Researcher: The target is a DUF736 domain-containing protein: MSTIGTFIRAGDIYTGTLLTLTLNVTVNIVPTDRNSDQGPDYRIYWGSVDCGAAWKRTNEAGRECLSVKIDDPAFPHPIYASLYPDDEPGLFNLVWKRPKG

The starting binder is a nanobody: QVQLVESGGGMVQPGGSLRLSCAASGFTLDNGVAHWVRRAPGKGPEWVSTILIELDIKSYADSVEGRFTISRDNAKNTLYLQMNSLKPEDTALYYCAKTVLTRTRPGLGYWGQGTQVTVSS

Predicted starting complex, target first:
């Protein structure tokens, strides 16, 4: 597992950076207006560019976290990751794991 | 040097209006996330409003939605909070803040000294 980003939550927006060997970009995770169970709970932006979505879920400790999808034409596959709370209040870590296969 | 300076506070009767300003110097309010936060007497900080600047996406705490409006003036490098239908529970010291992104760890970064809003008869 790798931490590929660190975020803060300010109000209802998560903001932070993706930092990998090839990425160093700022993204914002912004709530949607949707009330449908079928749509994402959040959209993800790099500047004004829509590059992904996120869904609320509850981890095993009963705390909310996000399932995150980020995609770009330059990626061989979408990045799927989880946004977990850090021990420090107000901080969140975006955690990625290589898929089996 | 980097500064955020709040102004526009004062005393107002319930139902009144005030417009708070937050002037930025030493950096440009042209991207990222900025906030208004308030601290009532004897209480901890309470988030009030957020703007994602480049998309003009705004959000508000439930307690102020419909009454407060966050905005920004590009030319003046200034963030605003228009406060209408003020209530006594809005009495607080109001701060603006700007998220600062470090390489691996974002923080709330820059804060002002605050401007006092007092709502009473």
């Amino acid at each position: 597992m790798s931490t590929i980003g660190t975020f803060i939550r300010a109000g209802d927006i998560y903001t932070g950076t993706l930092l990998t060997l090839t990425l160093n970009v700022t993204v914002n995770i912004v709530p949607t207006d949707r009330n449908s169970d079928q749509g994402p709970d959040y959209r993800i932006y790099w500047g004004s560019v829509d590059c992904g979505a996120a869904w609320k879920r509850t981890n095993e400790a009963g705390r909310e976290c996000l399932s995150v999808k980020i995609d770009d034409p330059a990626f061989p596959h979408p990045i799927y990751a989880s946004l977990y709370p850090d021990d420090e209040p107000g901080l969140f870590n975006l955690v990625w794991k290589r898929p089996k296969g | 040097q980097v500064q955020l300076v709040e102004s526009g506070g004062g005393m107002v009767q319930p139902g009144g209006s005030l417009r708070l300003s937050c002037a930025a110097s030493g950096f440009t309010l042209d991207n990222g996330v900025a906030h208004w936060v308030r601290r009532a007497p004897g209480k901890g900080p309470e988030w009030v409003s957020t703007i994602l600047i480049e998309l003009d996406i705004k959000s508000y705490a439930d307690s102020v939605e419909g009454r407060f409006t966050i905005s920004r003036d590009n030319a003046k490098n200034t963030l605003y909070l228009q406060m209408n239908s003020l209530k006594p529970e809005d009495t607080a010291l109001y701060y603006c803040a700007k998220t600062v992104l470090t390489r691996t760890r974002p923080g709330l970064g820059y804060w002002g000294q605050g401007t006092q809003v007092t709502v009473s008869s």

Modeller: All structures and binding effects here are computed, not measured.

Researcher: Numbering sequentially along each chain, the first nanobody mutant is V33->Q + T50->N + S59->A. V33 contacts target T15, T50 grazes target A10, G11 and I13, and S59 hydrogen-bonds to target D12. What happens?

Modeller: The calculation strongly disfavors it, and finds no reliable binding arrangement. Alanine cannot keep that hydrogen bond, which may contribute, but any of the changes could be responsible.

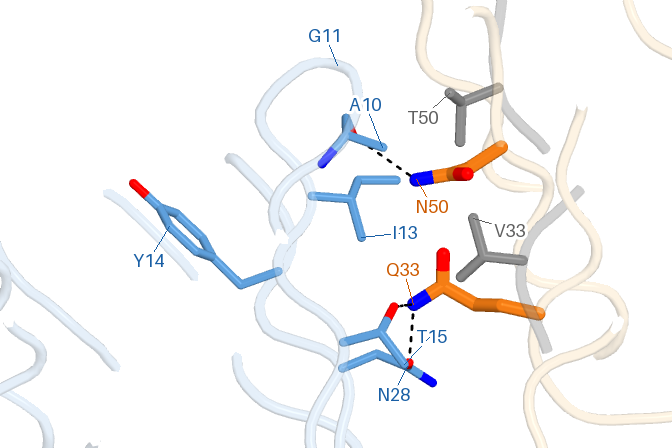
V33->Q + T50->N near target A10, G11, I13 and T15, with old side chains gray, new ones orange and target residues blue. Dashes in these pictures mark polar contacts in a single prediction; only those that persist from model to model count as bonds in the text.

Researcher: What about L101->V + G109->A, in CDR3? L101 rests against target G16 and T26, while G109 makes no lasting contact.

Modeller: This outperforms the start in silico and becomes the current lead. V101 keeps the contact with target T26, and A109 stays off the interface. A shorter side chain may fit these strands better, or alanine may steady the loop.

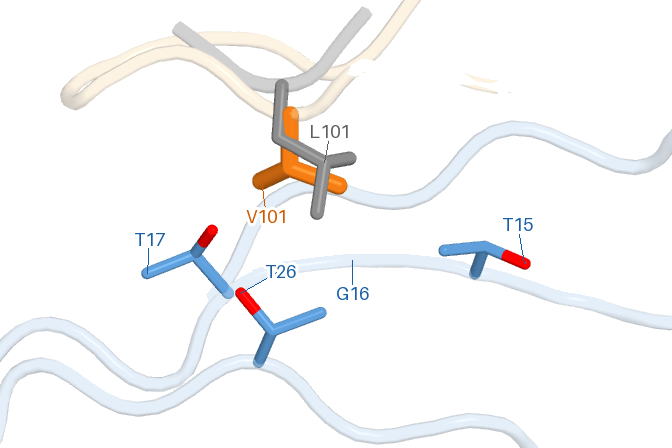
L101->V beside target T15, G16, T17 and T26.

Researcher: On that lead, take L52->Q + R103->M + P106->L. L52 meets target N28, R103 brushes target T17, L19 and N24, and P106 lies along target T6, F7 and I8.

Modeller: By the model, it is far less likely to bind. Its placement is too uncertain to tell which change is responsible.

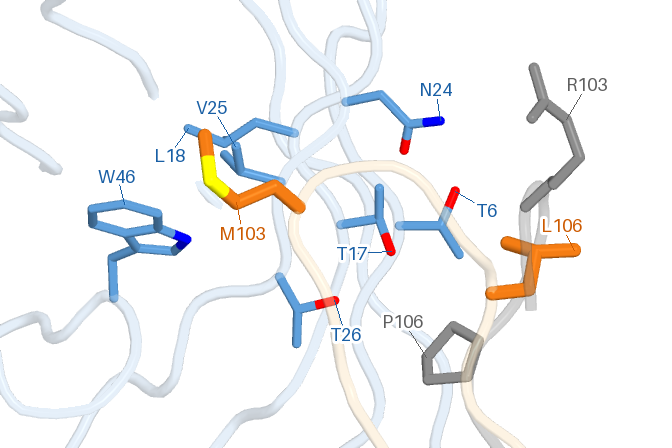
P106->L + R103->M overlaid on the earlier pose, near target T6, T17 and N24.

Researcher: And V33->Y + T104->L + P106->N? V33 now only skims target I13, T15 and N28, T104 skims target T6, and P106 covers target T6 to I8.

Modeller: It underperforms badly in silico, with no dependable pose. Polar asparagine may suit proline's partly hydrophobic patch poorly, though its effect isn't isolated.

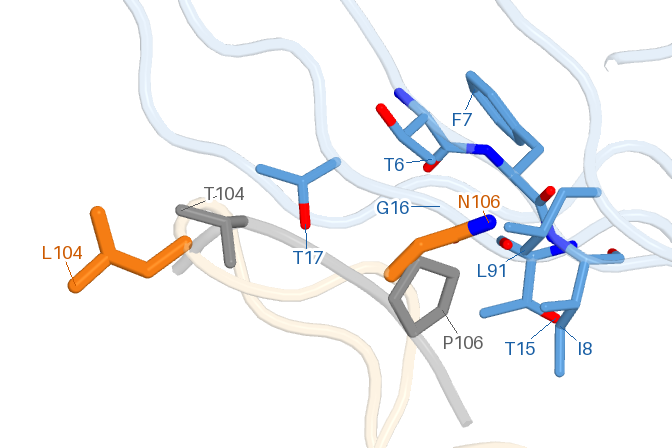
P106->N + T104->L overlaid on the earlier pose, near target T6, F7 and I8.

Researcher: How does T99->W fare alone? This CDR3 threonine sits against target T15.

Modeller: It is heavily disfavored by the calculation. No convincing complex emerges, probably because tryptophan's large rings don't fit threonine's space.

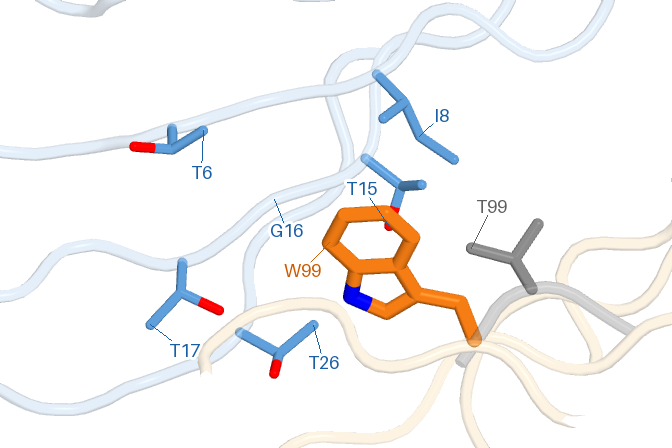
T99->W near target I8, T15 and G16.

Researcher: In CDR2, I57 touches target V30. What does I57->Y do?

Modeller: The calculation favors it, making it the current lead. Y57 hydrogen-bonds to target D12 and lies against D12, I13, V30 and P31. Its ring probably spans the hydrophobic patch while its hydroxyl reaches the aspartate. Nearby contacts shift too: L52 gains target I13, T102 gains a backbone hydrogen bond to target T17, and T99 loses target T15.

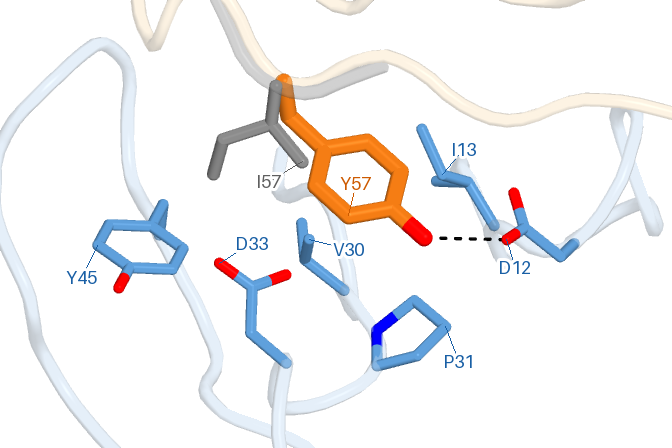
I57->Y beside target D12, I13, V30 and P31.

Researcher: Consider Y57->T + G107->L. Y57 has those contacts, and G107, in CDR3, just grazes target I8.

Modeller: This mutant falls far below the current lead in silico. T57 hardly reaches target V30, and L107 still only grazes target I8. Threonine is probably too short to replace the ring.

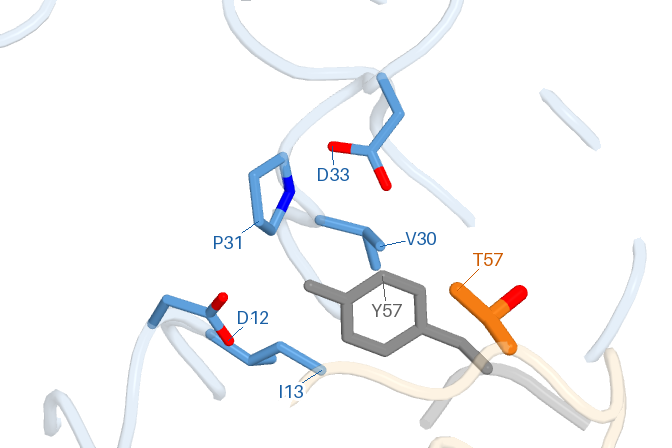
Y57->T beside target D12, I13, V30 and P31.

Researcher: What about E54->T + Y57->V + S59->K, all in CDR2? E54 contacts target G47, while Y57 and S59 both hydrogen-bond to target D12.

Modeller: Binding is much less likely, by the model, which gives no trustworthy pose. Replacing both of the aspartate's partners is a plausible cause, and lysine's positive charge doesn't rescue the combination.

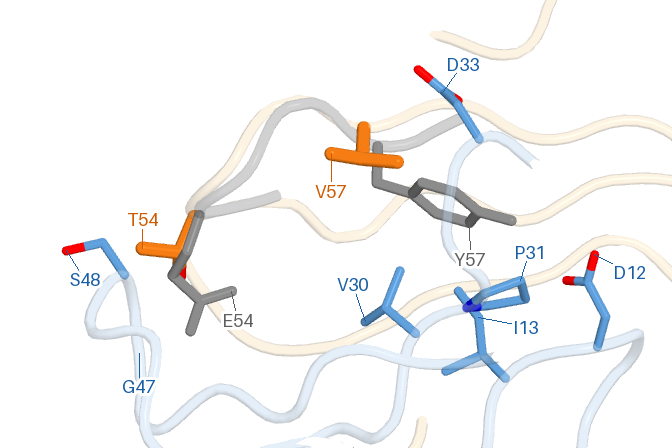
Y57->V + E54->T near target D12, V30, G47 and S48.

Researcher: And G107->P, where glycine lightly touches target I8?

Modeller: It underperforms in silico. P107 settles against target I8, T15 and G16, but neighboring P106 loses target F7 and I8. A second rigid proline may reshape the loop at the first one's expense.

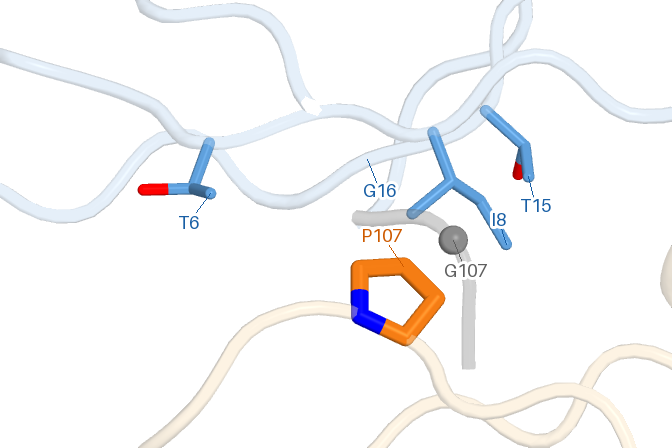
G107->P near target I8, T15 and G16, with the old binder overlaid on the new pose.

Researcher: Take Y57->V + V101->I. Y57 spans target D12, I13, V30 and P31, and V101 now meets target T15, G16 and T26.

Modeller: The calculation disfavors it by a wide margin. V57 keeps only target V30, I101 makes only glancing contacts, and S59 loses its bond to target D12. Tyrosine may help hold that target loop in place, though the change at 101 could also matter.

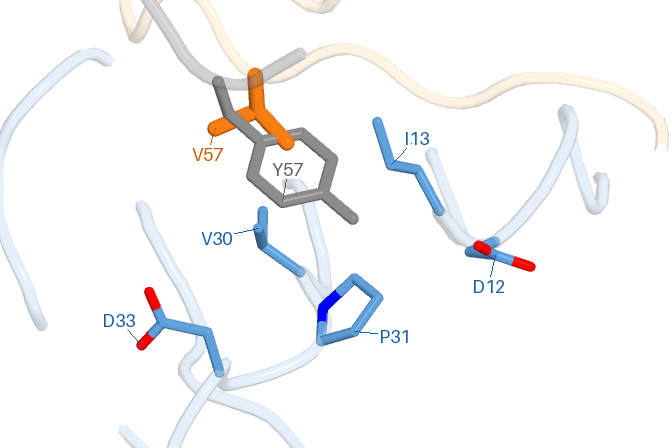
Y57->V beside target D12, I13, V30 and P31.

Researcher: How about Y57->I + A109->D? Y57 covers that same patch, and A109 has no steady target partner.

Modeller: In silico, it greatly underperforms. I57 touches only target V30, and L52 loses target I13. Undoing the tyrosine's gain probably explains part of this; the contacts don't reveal what D109 does.

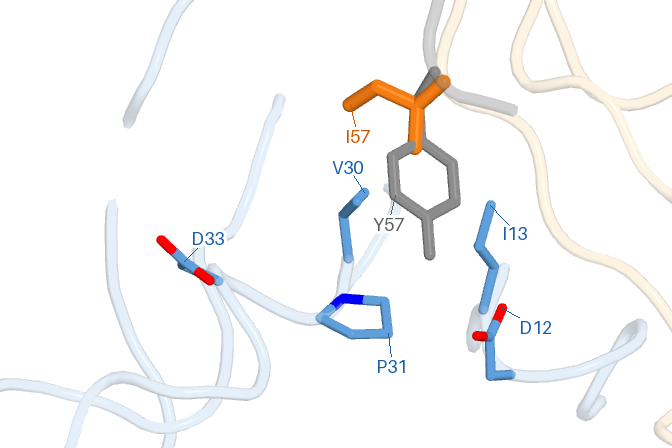
Y57->I beside target D12, I13, V30 and P31.

Researcher: Next is L55->Y + Y57->F + P106->L. L55 leans on target Y45 and S48, Y57 bonds to target D12, and P106 lines target T6 to I8.

Modeller: The model makes it far less likely to bind and cannot place it reliably. Phenylalanine lacks tyrosine's hydrogen-bonding hydroxyl, but added bulk at 55 or 106 could equally be at fault.

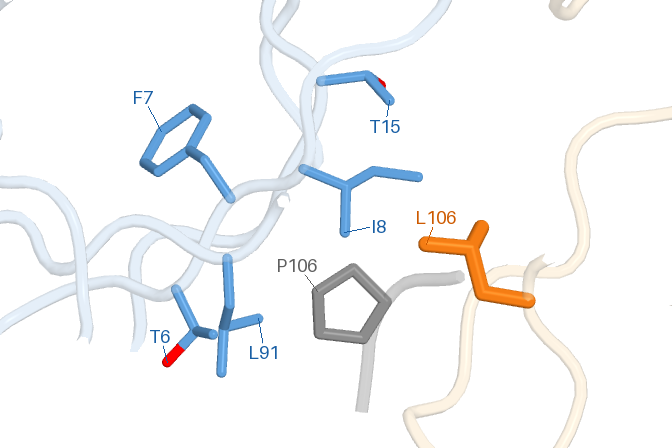
P106->L overlaid on the earlier pose, near target T6, F7 and I8.

Researcher: What of I53->L + Y57->V + V101->I? I53 has no lasting contact, Y57 covers the patch around target D12 and V30, and V101 meets target T15, G16 and T26.

Modeller: It is strongly disfavored by the calculation. I101 does contact target G16, T17 and T26, but V57 reaches only target V30, and the hydrogen bonds from binder S59 and T102 disappear. Losing tyrosine again looks the likeliest cause.

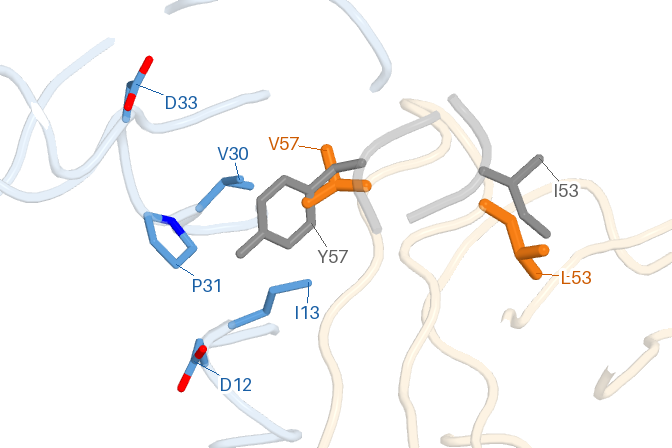
Y57->V + I53->L with target D12, I13, V30 and P31.

Researcher: And P106->I alone, where proline rests on target T6, F7 and I8?

Modeller: It comes out about level in silico, so the lead keeps proline. Isoleucine touches the same residues, suggesting that hydrophobic coverage matters more here than proline's ring. Leucine appears at 106 only alongside other changes, so its own effect remains unknown.

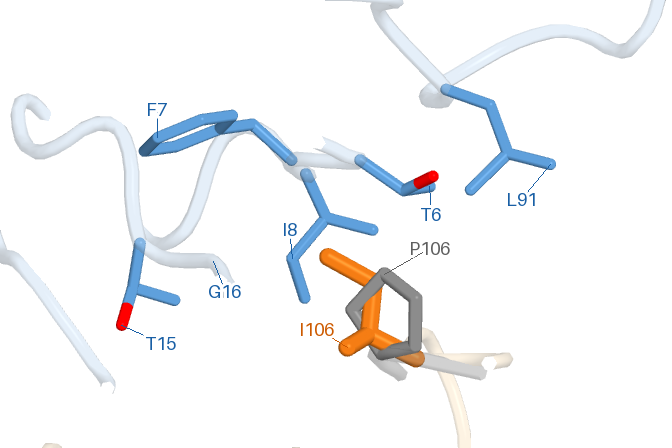
P106->I beside target T6, F7 and I8.

Researcher: Consider T50->S + S59->V. T50 brushes target A10, G11 and I13, and S59 hydrogen-bonds to target D12.

Modeller: This one is less likely to bind, by the model. S50 skims target A10 and G11, and V59 contacts target I13, but target D12 loses its bonds to both 59 and 57. Serine's hydroxyl may support a shared polar network that valine cannot.

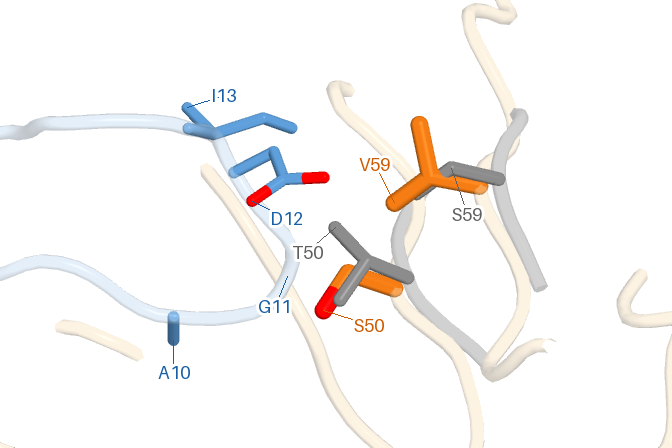
S59->V + T50->S near target A10, G11, D12 and I13.

Researcher: What happens with A34->M + I53->L + G107->Y? A34, in CDR1, and I53, in CDR2, lack steady target contacts, and G107 grazes target I8.

Modeller: It outperforms the current lead in silico and replaces it. M34 and L53 stay off the interface, and Y107 only brushes target I8. Elsewhere, T99 regains target T15 and L108 gains target A10, while T102 loses its backbone bond. The benefit may come indirectly through loop shape, but the contacts don't single out a change.

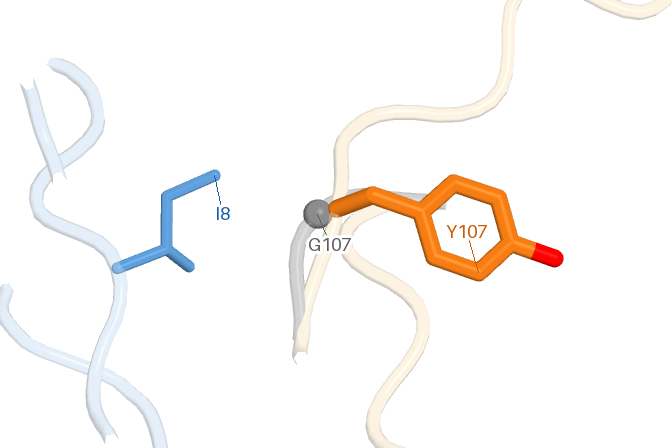
G107->Y beside target I8.

Researcher: Which design is best overall?

Modeller: That lead, which the calculation strongly favors over the start. It carries A34->M + I53->L + I57->Y + L101->V + G107->Y + G109->A.

Its sequence is: QVQLVESGGGMVQPGGSLRLSCAASGFTLDNGVMHWVRRAPGKGPEWVSTILLELDYKSYADSVEGRFTISRDNAKNTLYLQMNSLKPEDTALYYCAKTVVTRTRPYLAYWGQGTQVTVSS

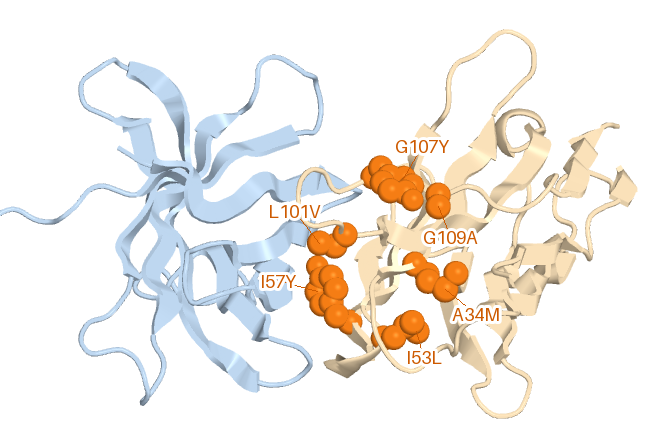
The final complex, with the target pale blue, the binder pale orange and side chains that differ from the start as orange spheres.

Researcher: So what does this target want from a binder?

Modeller: The predictions favor tyrosine at binder position 57, covering target I13 and V30 and sharing target D12 with a small hydrogen-bond donor, S59. Around them, the best design keeps hydrophobic L52 against target I13 and N28, and L55 against target Y45 and S48.

In CDR3, they favor compact side chains on the target's strands: threonine at 99, probably valine at 101, and proline or isoleucine at 106. Positively charged R105 forms a modelled salt bridge with target E88, though no mutant tests it.

They argue against tryptophan's bulk at 99, proline at 107, and combinations that shorten Y57 or remove the hydroxyls serving target D12.